An arginine on a strand of the target, a rhodanese domain-containing protein from the Bacteroidota/Chlorobiota group, offers an antibody both a charged side chain and a backbone open to hydrogen bonding.

Target sequence: MVASQVVQKLEEEGFKVKISDGGIIAYLHHRTPSRAEIVDAVPELKKCPMGRVEEGVLVEFEDNRFLP

Starting antibody Fv: VH: QVQLVESGGGVVRPGRSLRLSCAASGFTFSKYNMNWVRQAPGKGLEWVAYISYDGSEKYYRDSVKGRFTISRDDSKNTLYLQMNSLRTEDTAVYYCARSRTPGGSPSFSNNQMGVWGLGTTVTVSS VL: DIVMTQSPLSLSVTPGEPASISCRSSQSLSNDDVDPPLDWYLQKPGHSPQLLIYLDYARFSGVPDRFSGSGSGTEYTLKISRVEAEDVGVYYCMQTHTSSPTFGQGTKLEIK

Co-folded model of the target and the binder:
Amino acid sequence: MVASQVVQKLEEEGFKVKISDGGIIAYLHHRTPSRAEIVDAVPELKKCPMGRVEEGVLVEFEDNRFLP
Amino acid sequence: QVQLVESGGGVVRPGRSLRLSCAASGFTFSKYNMNWVRQAPGKGLEWVAYISYDGSEKYYRDSVKGRFTISRDDSKNTLYLQMNSLRTEDTAVYYCARSRTPGGSPSFSNNQMGVWGLGTTVTVSS
Amino acid sequence: DIVMTQSPLSLSVTPGEPASISCRSSQSLSNDDVDPPLDWYLQKPGHSPQLLIYLDYARFSGVPDRFSGSGSGTEYTLKISRVEAEDVGVYYCMQTHTSSPTFGQGTKLEIK
């Protein structure tokens, strides 16, 4: 699965997504999503580190497997 | 190669001032948050100050507020720590440290320090 | 400020044996919804600190997989599955839950 497919699946589930170095930032209109919600939407992200950042949740791609 | 080199340390009497510099190379300095961390002789690590990548946020440990000022000059790829009214408890090796990832605030979990300098020694004694 | 308390403060390990270092915070670092902002650093003798683990369990670039982190709430653990001579030094946990990051007091790891 590549980064564009990850972005598409998250957007289909109602997340907003921003590309970041080494991953993506997932966010919602009125709140910060949880790790669990992100993994439920895209189970392939289960092992990715997820940290809170100013804009939302930074999901870091393990070993660049989702990056071009 | 990513590198941070501190300078400006020395021996001074209490109440005096020093300015530390940290020269950055091998990365886009203006994208990264920067920190100062110190270590007193034989003691552990102590975070001192933070400046965001755009300079809009600055945070200090309580014991240095009002005495120390962190700043950056992106045109020179240099981080600074102005240390005024120095006290004996400020004696330490001072490290410059870059955030692991670009951007963000220190109250968010993206402010891990992934690149460290070699340190510069500050001794404040009578 | 959040106080970070490490235990043990010193340990001596036979090469090839496991090691475990604990870090307790005075407040919960679990923000419920993401990975805890608890990091581990190593300072080898005569060197600057280096990042090992971030966000509780994530290994920084170049860190061997014998290092692992786990924990939640107020209790966090760094484990080394098989200690090597190059692992000697002082280990620090650090929180970035607040705008005033704090380190633990350090744990010195030595080889027997």

That arginine is R52. Binder residues carry VH or VL and are numbered sequentially along each chain; bare residue names belong to the target. All structures and binding outcomes here are computational estimates, and none has been measured. Each trial is compared with the parent sequence, the best design so far, which changes only when edits are carried forward.

## Trial 1: VH 109 and VL 34

VH S109 in CDR-H3 hydrogen-bonds to the R52 backbone, and VL V34 in CDR-L1 rests against V57. Is VH S109->T with VL V34->I better, worse or a tie?

Worse, by prediction. The isoleucine touches more of the target, but the backbone-to-backbone bonds from VH 109 to R52 and from VL D33 to R35 disappear. Added bulk may disturb that pairing, though either edit could be responsible.

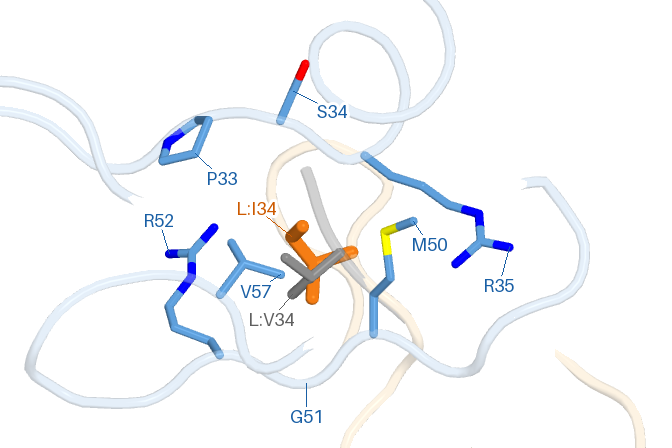
VL V34->I near R35, R52 and V57, with the old side chain gray, the new one orange and target residues blue. Only one of the repeated predictions is pictured each time, with dashes for its possible hydrogen bonds; the text goes by what most predictions agree on, which may be fewer bonds.

## Trial 2: VH 110

VH N110 in CDR-H3 lies against V53. Is VH N110->W expected to bind less well than the parent sequence?

No, comparable binding is expected, and the parent sequence stays. Tryptophan contacts G51, V53, L58 and E60 and hydrogen-bonds to the G51 and R52 backbone. However, VL L55 loses G51, so gains and losses may cancel.

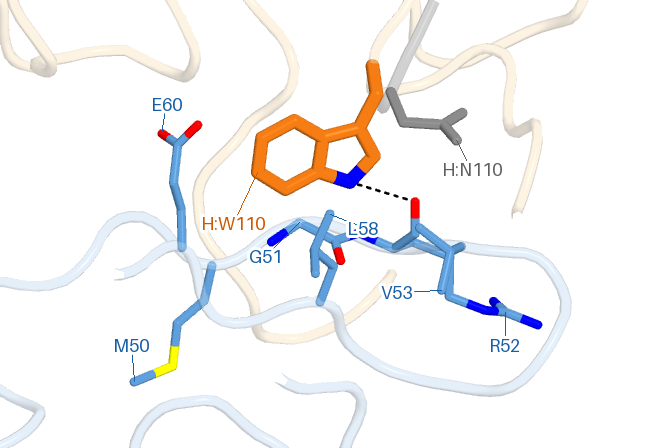
VH N110->W among G51, R52, V53, L58 and E60.

## Trial 3: VH 100 and VL 35

Salt bridges join VH R100 in CDR-H3 to E60 and VL D35 in CDR-L1 to R35; the aspartate also bonds to the M50 backbone. Is VH R100->M with VL D35->E expected to enhance or reduce affinity?

It is expected to reduce it greatly. No reliable complex emerges. Removing one charge and displacing another plausibly disrupts these pairings, but the effects cannot be separated.

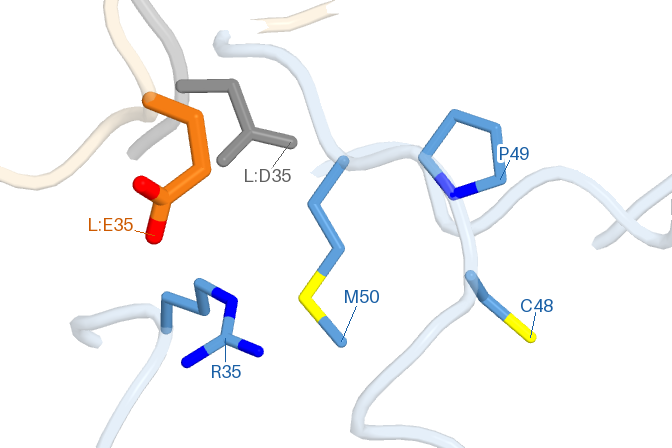
VL D35->E beside R35 and M50.

## Trial 4: VH 109

VH S109 still bonds to the R52 backbone. Compared with the parent sequence, does VH S109->R improve predicted binding?

Yes, predicted binding improves, and the edit is carried forward. Arginine lies along R52 and V53. Contact from its long side chain apparently outweighs the cost of sitting near another positive charge.

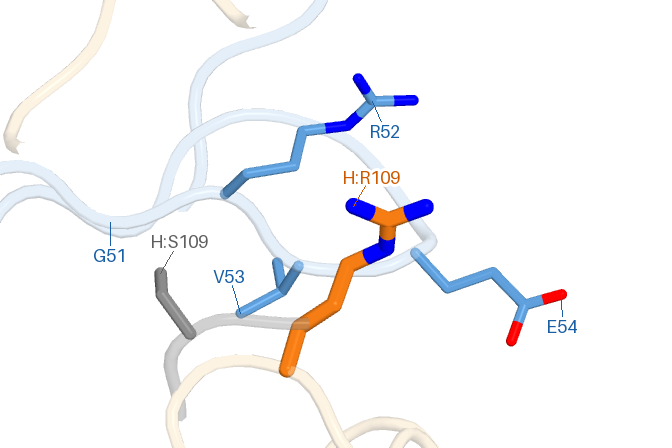
VH S109->R beside R52, V53 and E54.

## Trial 5: VL 34

VL V34 now touches R52 and V57. Would you call VL V34->E better, worse or a tie?

Far worse in the prediction, with no dependable binding arrangement. Although R52 is positive, a carboxylate probably fits poorly against nonpolar V57.

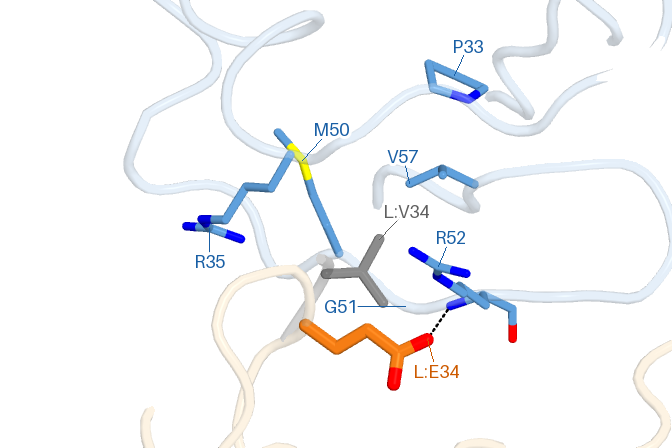
VL V34->E near R52 and V57.

## Trial 6: VH 107 and VL 57

VH S107 in CDR-H3 grazes E54, while VL Y57 in CDR-L2 hydrogen-bonds to the C48 backbone. Is VH S107->R with VL Y57->W expected to bind less well?

Yes, weaker binding is predicted. Arginine meets E54 without a salt bridge, tryptophan contacts C48 and P49 without the hydrogen bond, and VH R109 leaves V53. The new contacts may not repay these losses.

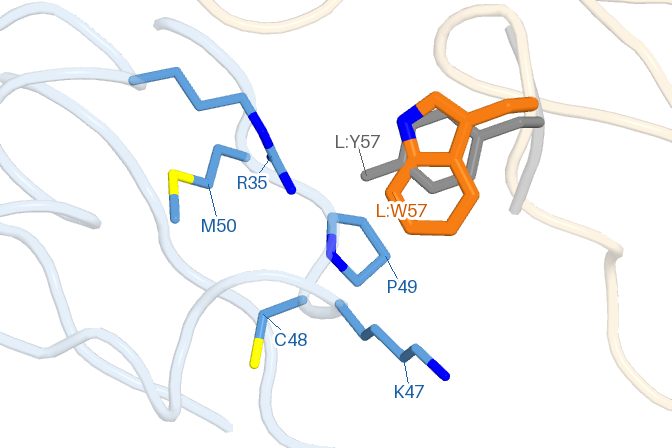
VL Y57->W beside C48 and P49.

## Trial 7: VH 102 and VH 110

In CDR-H3, VH P102 rests on D21, and VH N110 now only skims R52, V53, L58 and E60. Is VH P102->K with VH N110->L predicted to raise or lower affinity?

It is expected to raise it, and both edits are kept. Lysine forms a salt bridge with D21, while leucine settles against nonpolar V53 and L58. Either chemical match could explain the gain.

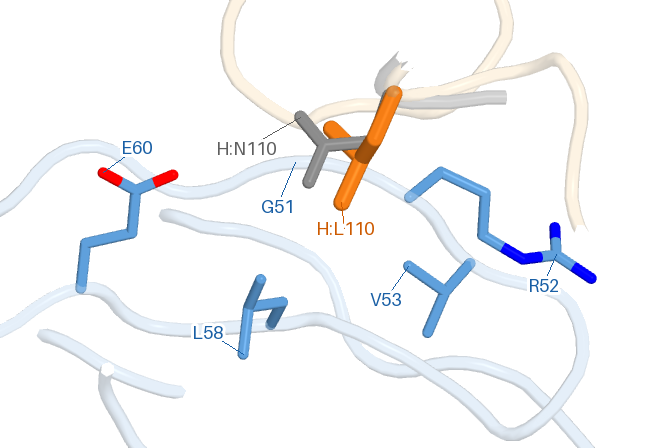
VH N110->L next to V53 and L58.

## Trial 8: VH 104 and VH 106

Within CDR-H3, VH G104 brushes E55 and VH P106 brushes E54. Does VH G104->D with VH P106->E improve on the parent sequence?

No, predicted binding declines. Neither acid makes more than glancing contact, VH S105 loses a hydrogen bond to E55, and VL V34 leaves G51. Extra negative charge may be unwelcome near these target glutamates.

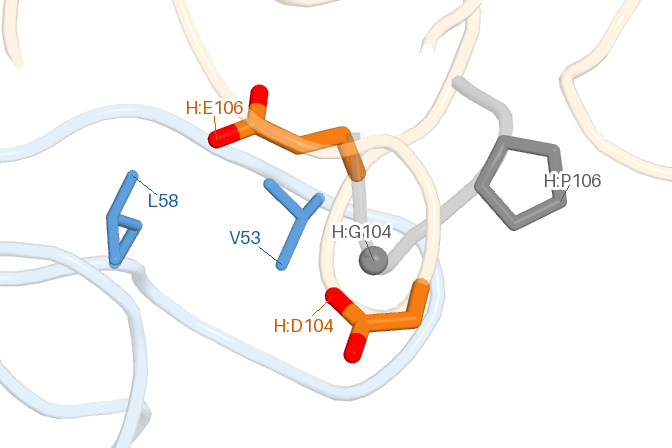
VH G104->D and VH P106->E with V53 and L58.

## Trial 9: VL 32

VL D32 in CDR-L1 sits against R52 in a salt bridge. Which describes VL D32->E: better, worse or a tie?

Much worse, as modelled. Glutamate still touches R52, but the bridge is gone, as is the VL V34 contact with G51. Since the charge is unchanged, side-chain length seems to matter.

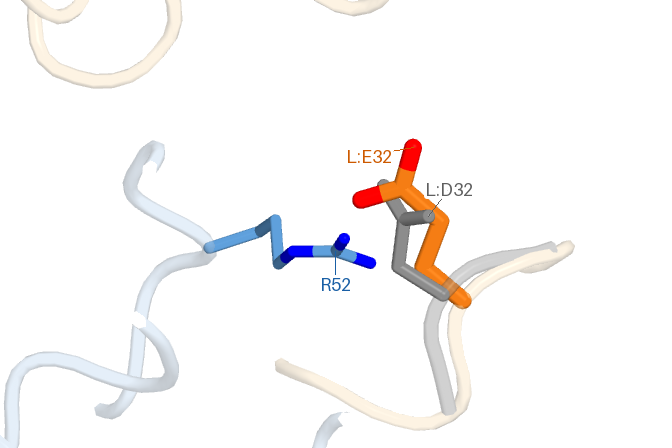
VL D32->E beside R52.

## Trial 10: VH 106

VH P106 has only a light contact with E54. Would VH P106->E alone be expected to bind less well than the parent sequence?

Yes, far weaker binding is predicted. Glutamate lies on V53, and VL V34 again leaves G51. Losing proline's rigidity, or bringing charge to a nonpolar surface, may unsettle the loop.

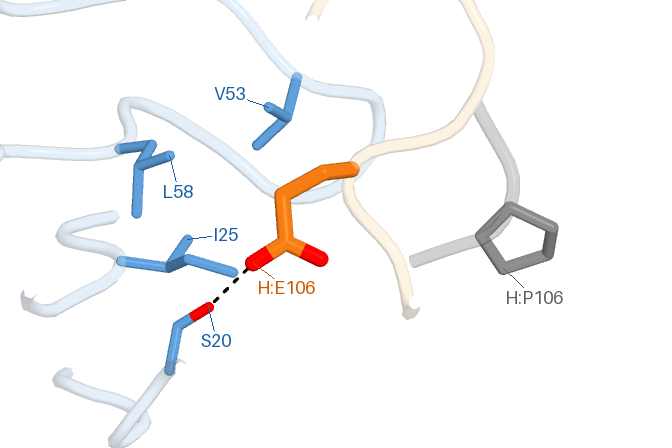
VH P106->E near V53 and L58, with the old binder laid onto the new pose.

## Trial 11: VH 57 and VH 106

VH E57 in CDR-H2 has no stable target contact, and VH P106 just reaches E54. Should VH E57->R with VH P106->E enhance or reduce predicted affinity?

A reduction is expected. Arginine gains a salt bridge to E54, while glutamate again meets V53. The loss is smaller than with VH P106->E alone, suggesting that the bridge partly compensates.

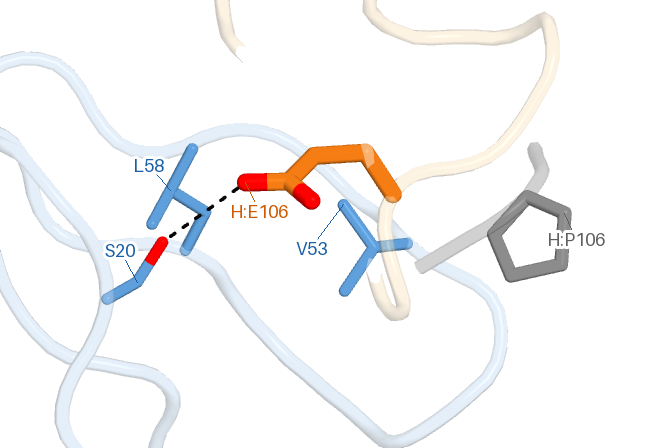
VH P106->E near S20, V53 and L58, with the old binder overlaid on the new pose.

## Trial 12: VH 101 and VL 101

Neither VH T101 in CDR-H3 nor VL P101 in CDR-L3 consistently touches the target. Can you tell whether VH T101->L with VL P101->L improves modelled binding?

Predicted binding does improve, and both edits join the parent sequence. VH L101 rests against D21, and VH K102 gains a backbone hydrogen bond to that residue. VL L101 stays out of steady contact, so the VH edit looks the likelier cause, though it is not tested alone.

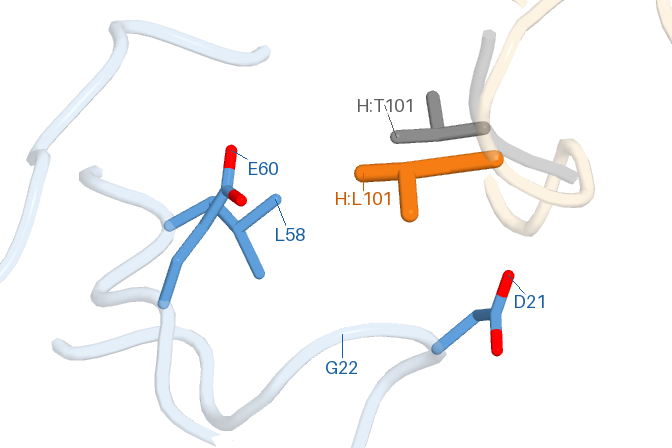
VH T101->L near D21, G22 and L58.

## Trial 13: VH 109 and VL 54

VH R109 now lies along R52 and forms a salt bridge with E54. Framework residue VL Y54 touches and hydrogen-bonds to E60. Is VH R109->K with VL Y54->F better, worse or tied?

Far worse, by prediction. The new residues still touch R52 and E60 respectively, but the bridge and hydrogen bond vanish, which likely explains the drop. VH L101 also leaves D21, and VL V34 leaves R52.

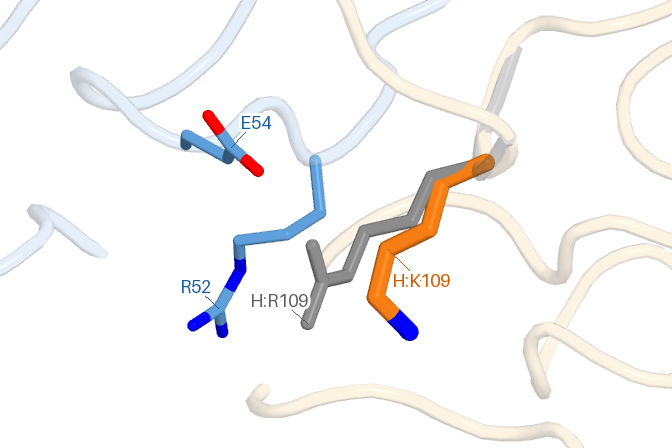
VH R109->K beside R52 and E54.

## Trial 14: VL 57

VL Y57 bonds to the C48 backbone and leans on P49. Is VL Y57->K predicted to weaken binding?

No, comparable binding is expected, and the parent sequence stays. Lysine makes no lasting contact, so the tyrosine's interactions seem dispensable. Its lost hydrogen bond is therefore unlikely to explain trial 6 alone.

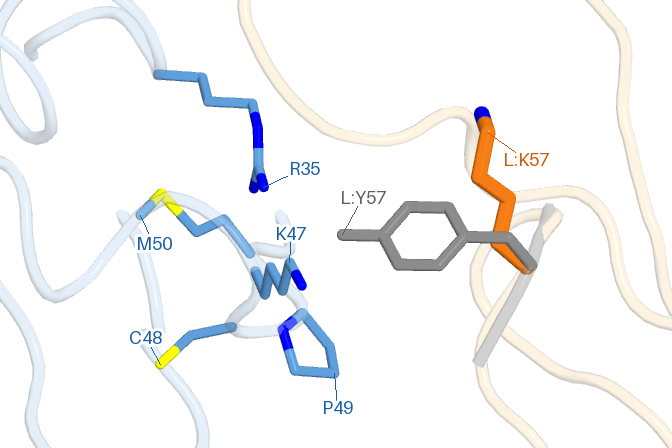
VL Y57->K near K47, C48 and P49.

## Trial 15: VL 59

VL R59 in CDR-L2 makes no regular contact with the target. Is VL R59->Y expected to enhance or reduce affinity?

It is expected to reduce it sharply, and the binder cannot be placed with confidence. The contacts do not explain this result.

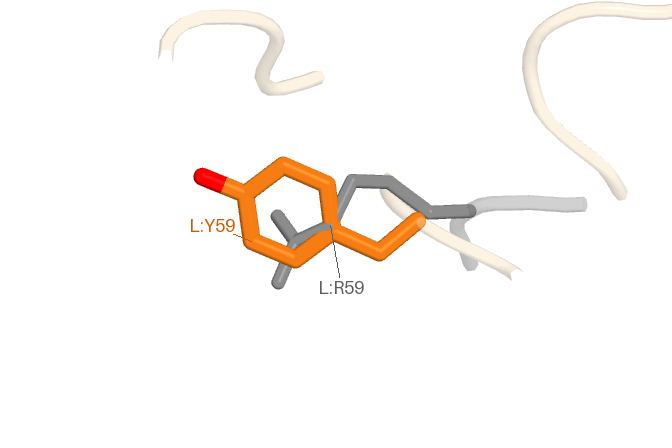
VL R59->Y laid onto the earlier design's pose, with no target residue close enough to draw.

## Trial 16: VL 54

VL Y54 holds E60 through packing and a hydrogen bond. Does VL Y54->F alone improve computed binding?

No, predicted binding declines steeply. Phenylalanine touches P49 and E60 but cannot make the hydrogen bond. Because only the hydroxyl is removed, that bond appears important.

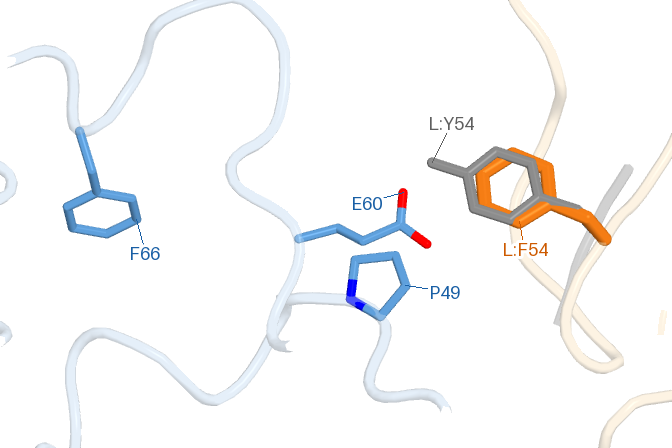
VL Y54->F with P49, E60 and F66.

## Trial 17: VH 102 and VH 109

VH K102 now holds D21 by packing and a backbone hydrogen bond, while VH R109 engages R52 and E54. How would you tag VH K102->I with VH R109->S: better, worse or tie?

Much worse, as computed. Isoleucine touches D21 without the bond, and VH L101 loses D21. Serine regains a bond to the R52 backbone but gives up the E54 bridge. Losses at either site could be responsible.

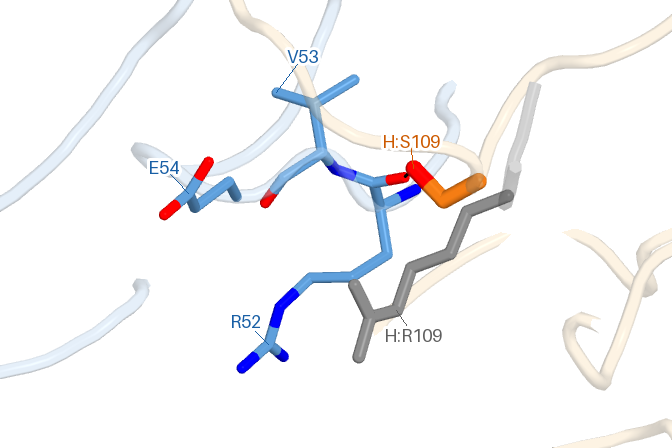
VH R109->S beside R52, V53 and E54.

## Trial 18: VH 107 and VL 55

VH S107 skims V53 and E54, and VL L55 in CDR-L2 nestles against P49 and G51. Would VH S107->N with VL L55->Q be expected to bind less well?

Yes, far weaker binding is predicted, and no trustworthy complex results. Polar glutamine may suit the proline and glycine surface poorly, but the VH edit could also contribute.

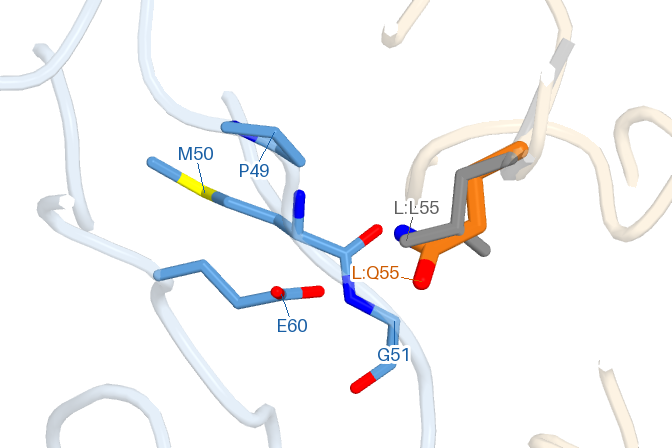
VL L55->Q near P49 and G51.

## What the target favors

The best design comes from trial 12 and is predicted to bind far better than the start. It carries VH T101->L, VH P102->K, VH S109->R, VH N110->L and VL P101->L.

Final sequence: VH: QVQLVESGGGVVRPGRSLRLSCAASGFTFSKYNMNWVRQAPGKGLEWVAYISYDGSEKYYRDSVKGRFTISRDDSKNTLYLQMNSLRTEDTAVYYCARSRLKGGSPSFRLNQMGVWGLGTTVTVSS VL: DIVMTQSPLSLSVTPGEPASISCRSSQSLSNDDVDPPLDWYLQKPGHSPQLLIYLDYARFSGVPDRFSGSGSGTEYTLKISRVEAEDVGVYYCMQTHTSSLTFGQGTKLEIK

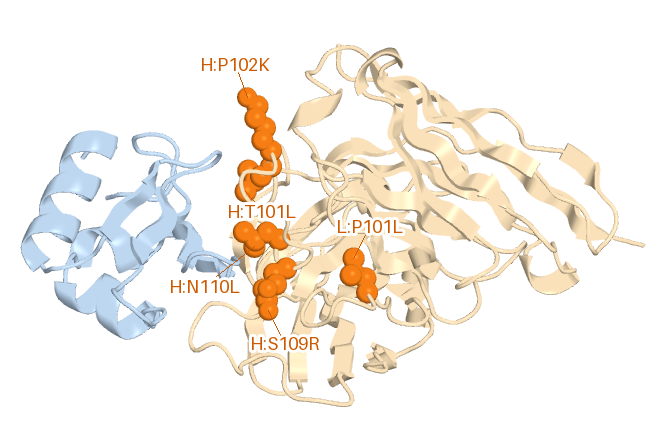
The whole final complex, with the target pale blue, the binder pale orange and side chains that differ from the start as orange spheres.

The predictions favor precisely placed polar partners around the R52 strand. The clearest cases, each tested alone, are a short aspartate at VL 32 for R52, a tyrosine hydroxyl at VL 54 for E60, and an arginine at VH 109 that lies along R52 and can reach E54. Paired edits also support VH R100 for E60, VL D35 for R35 and M50, and VH L101 and VH K102 beside D21.

Between these, the predictions favor moderately sized nonpolar side chains: VL V34 against V57 and, on evidence from paired edits, VL L55 against P49 and G51 and VH L110 against V53 and L58. VL 57 tolerates lysine as well as tyrosine. The predictions disfavor glutamate at VL 34 or VH 106, tyrosine at VL 59, and seemingly conservative swaps that cost the salt bridge to R52 or the hydrogen bond to E60.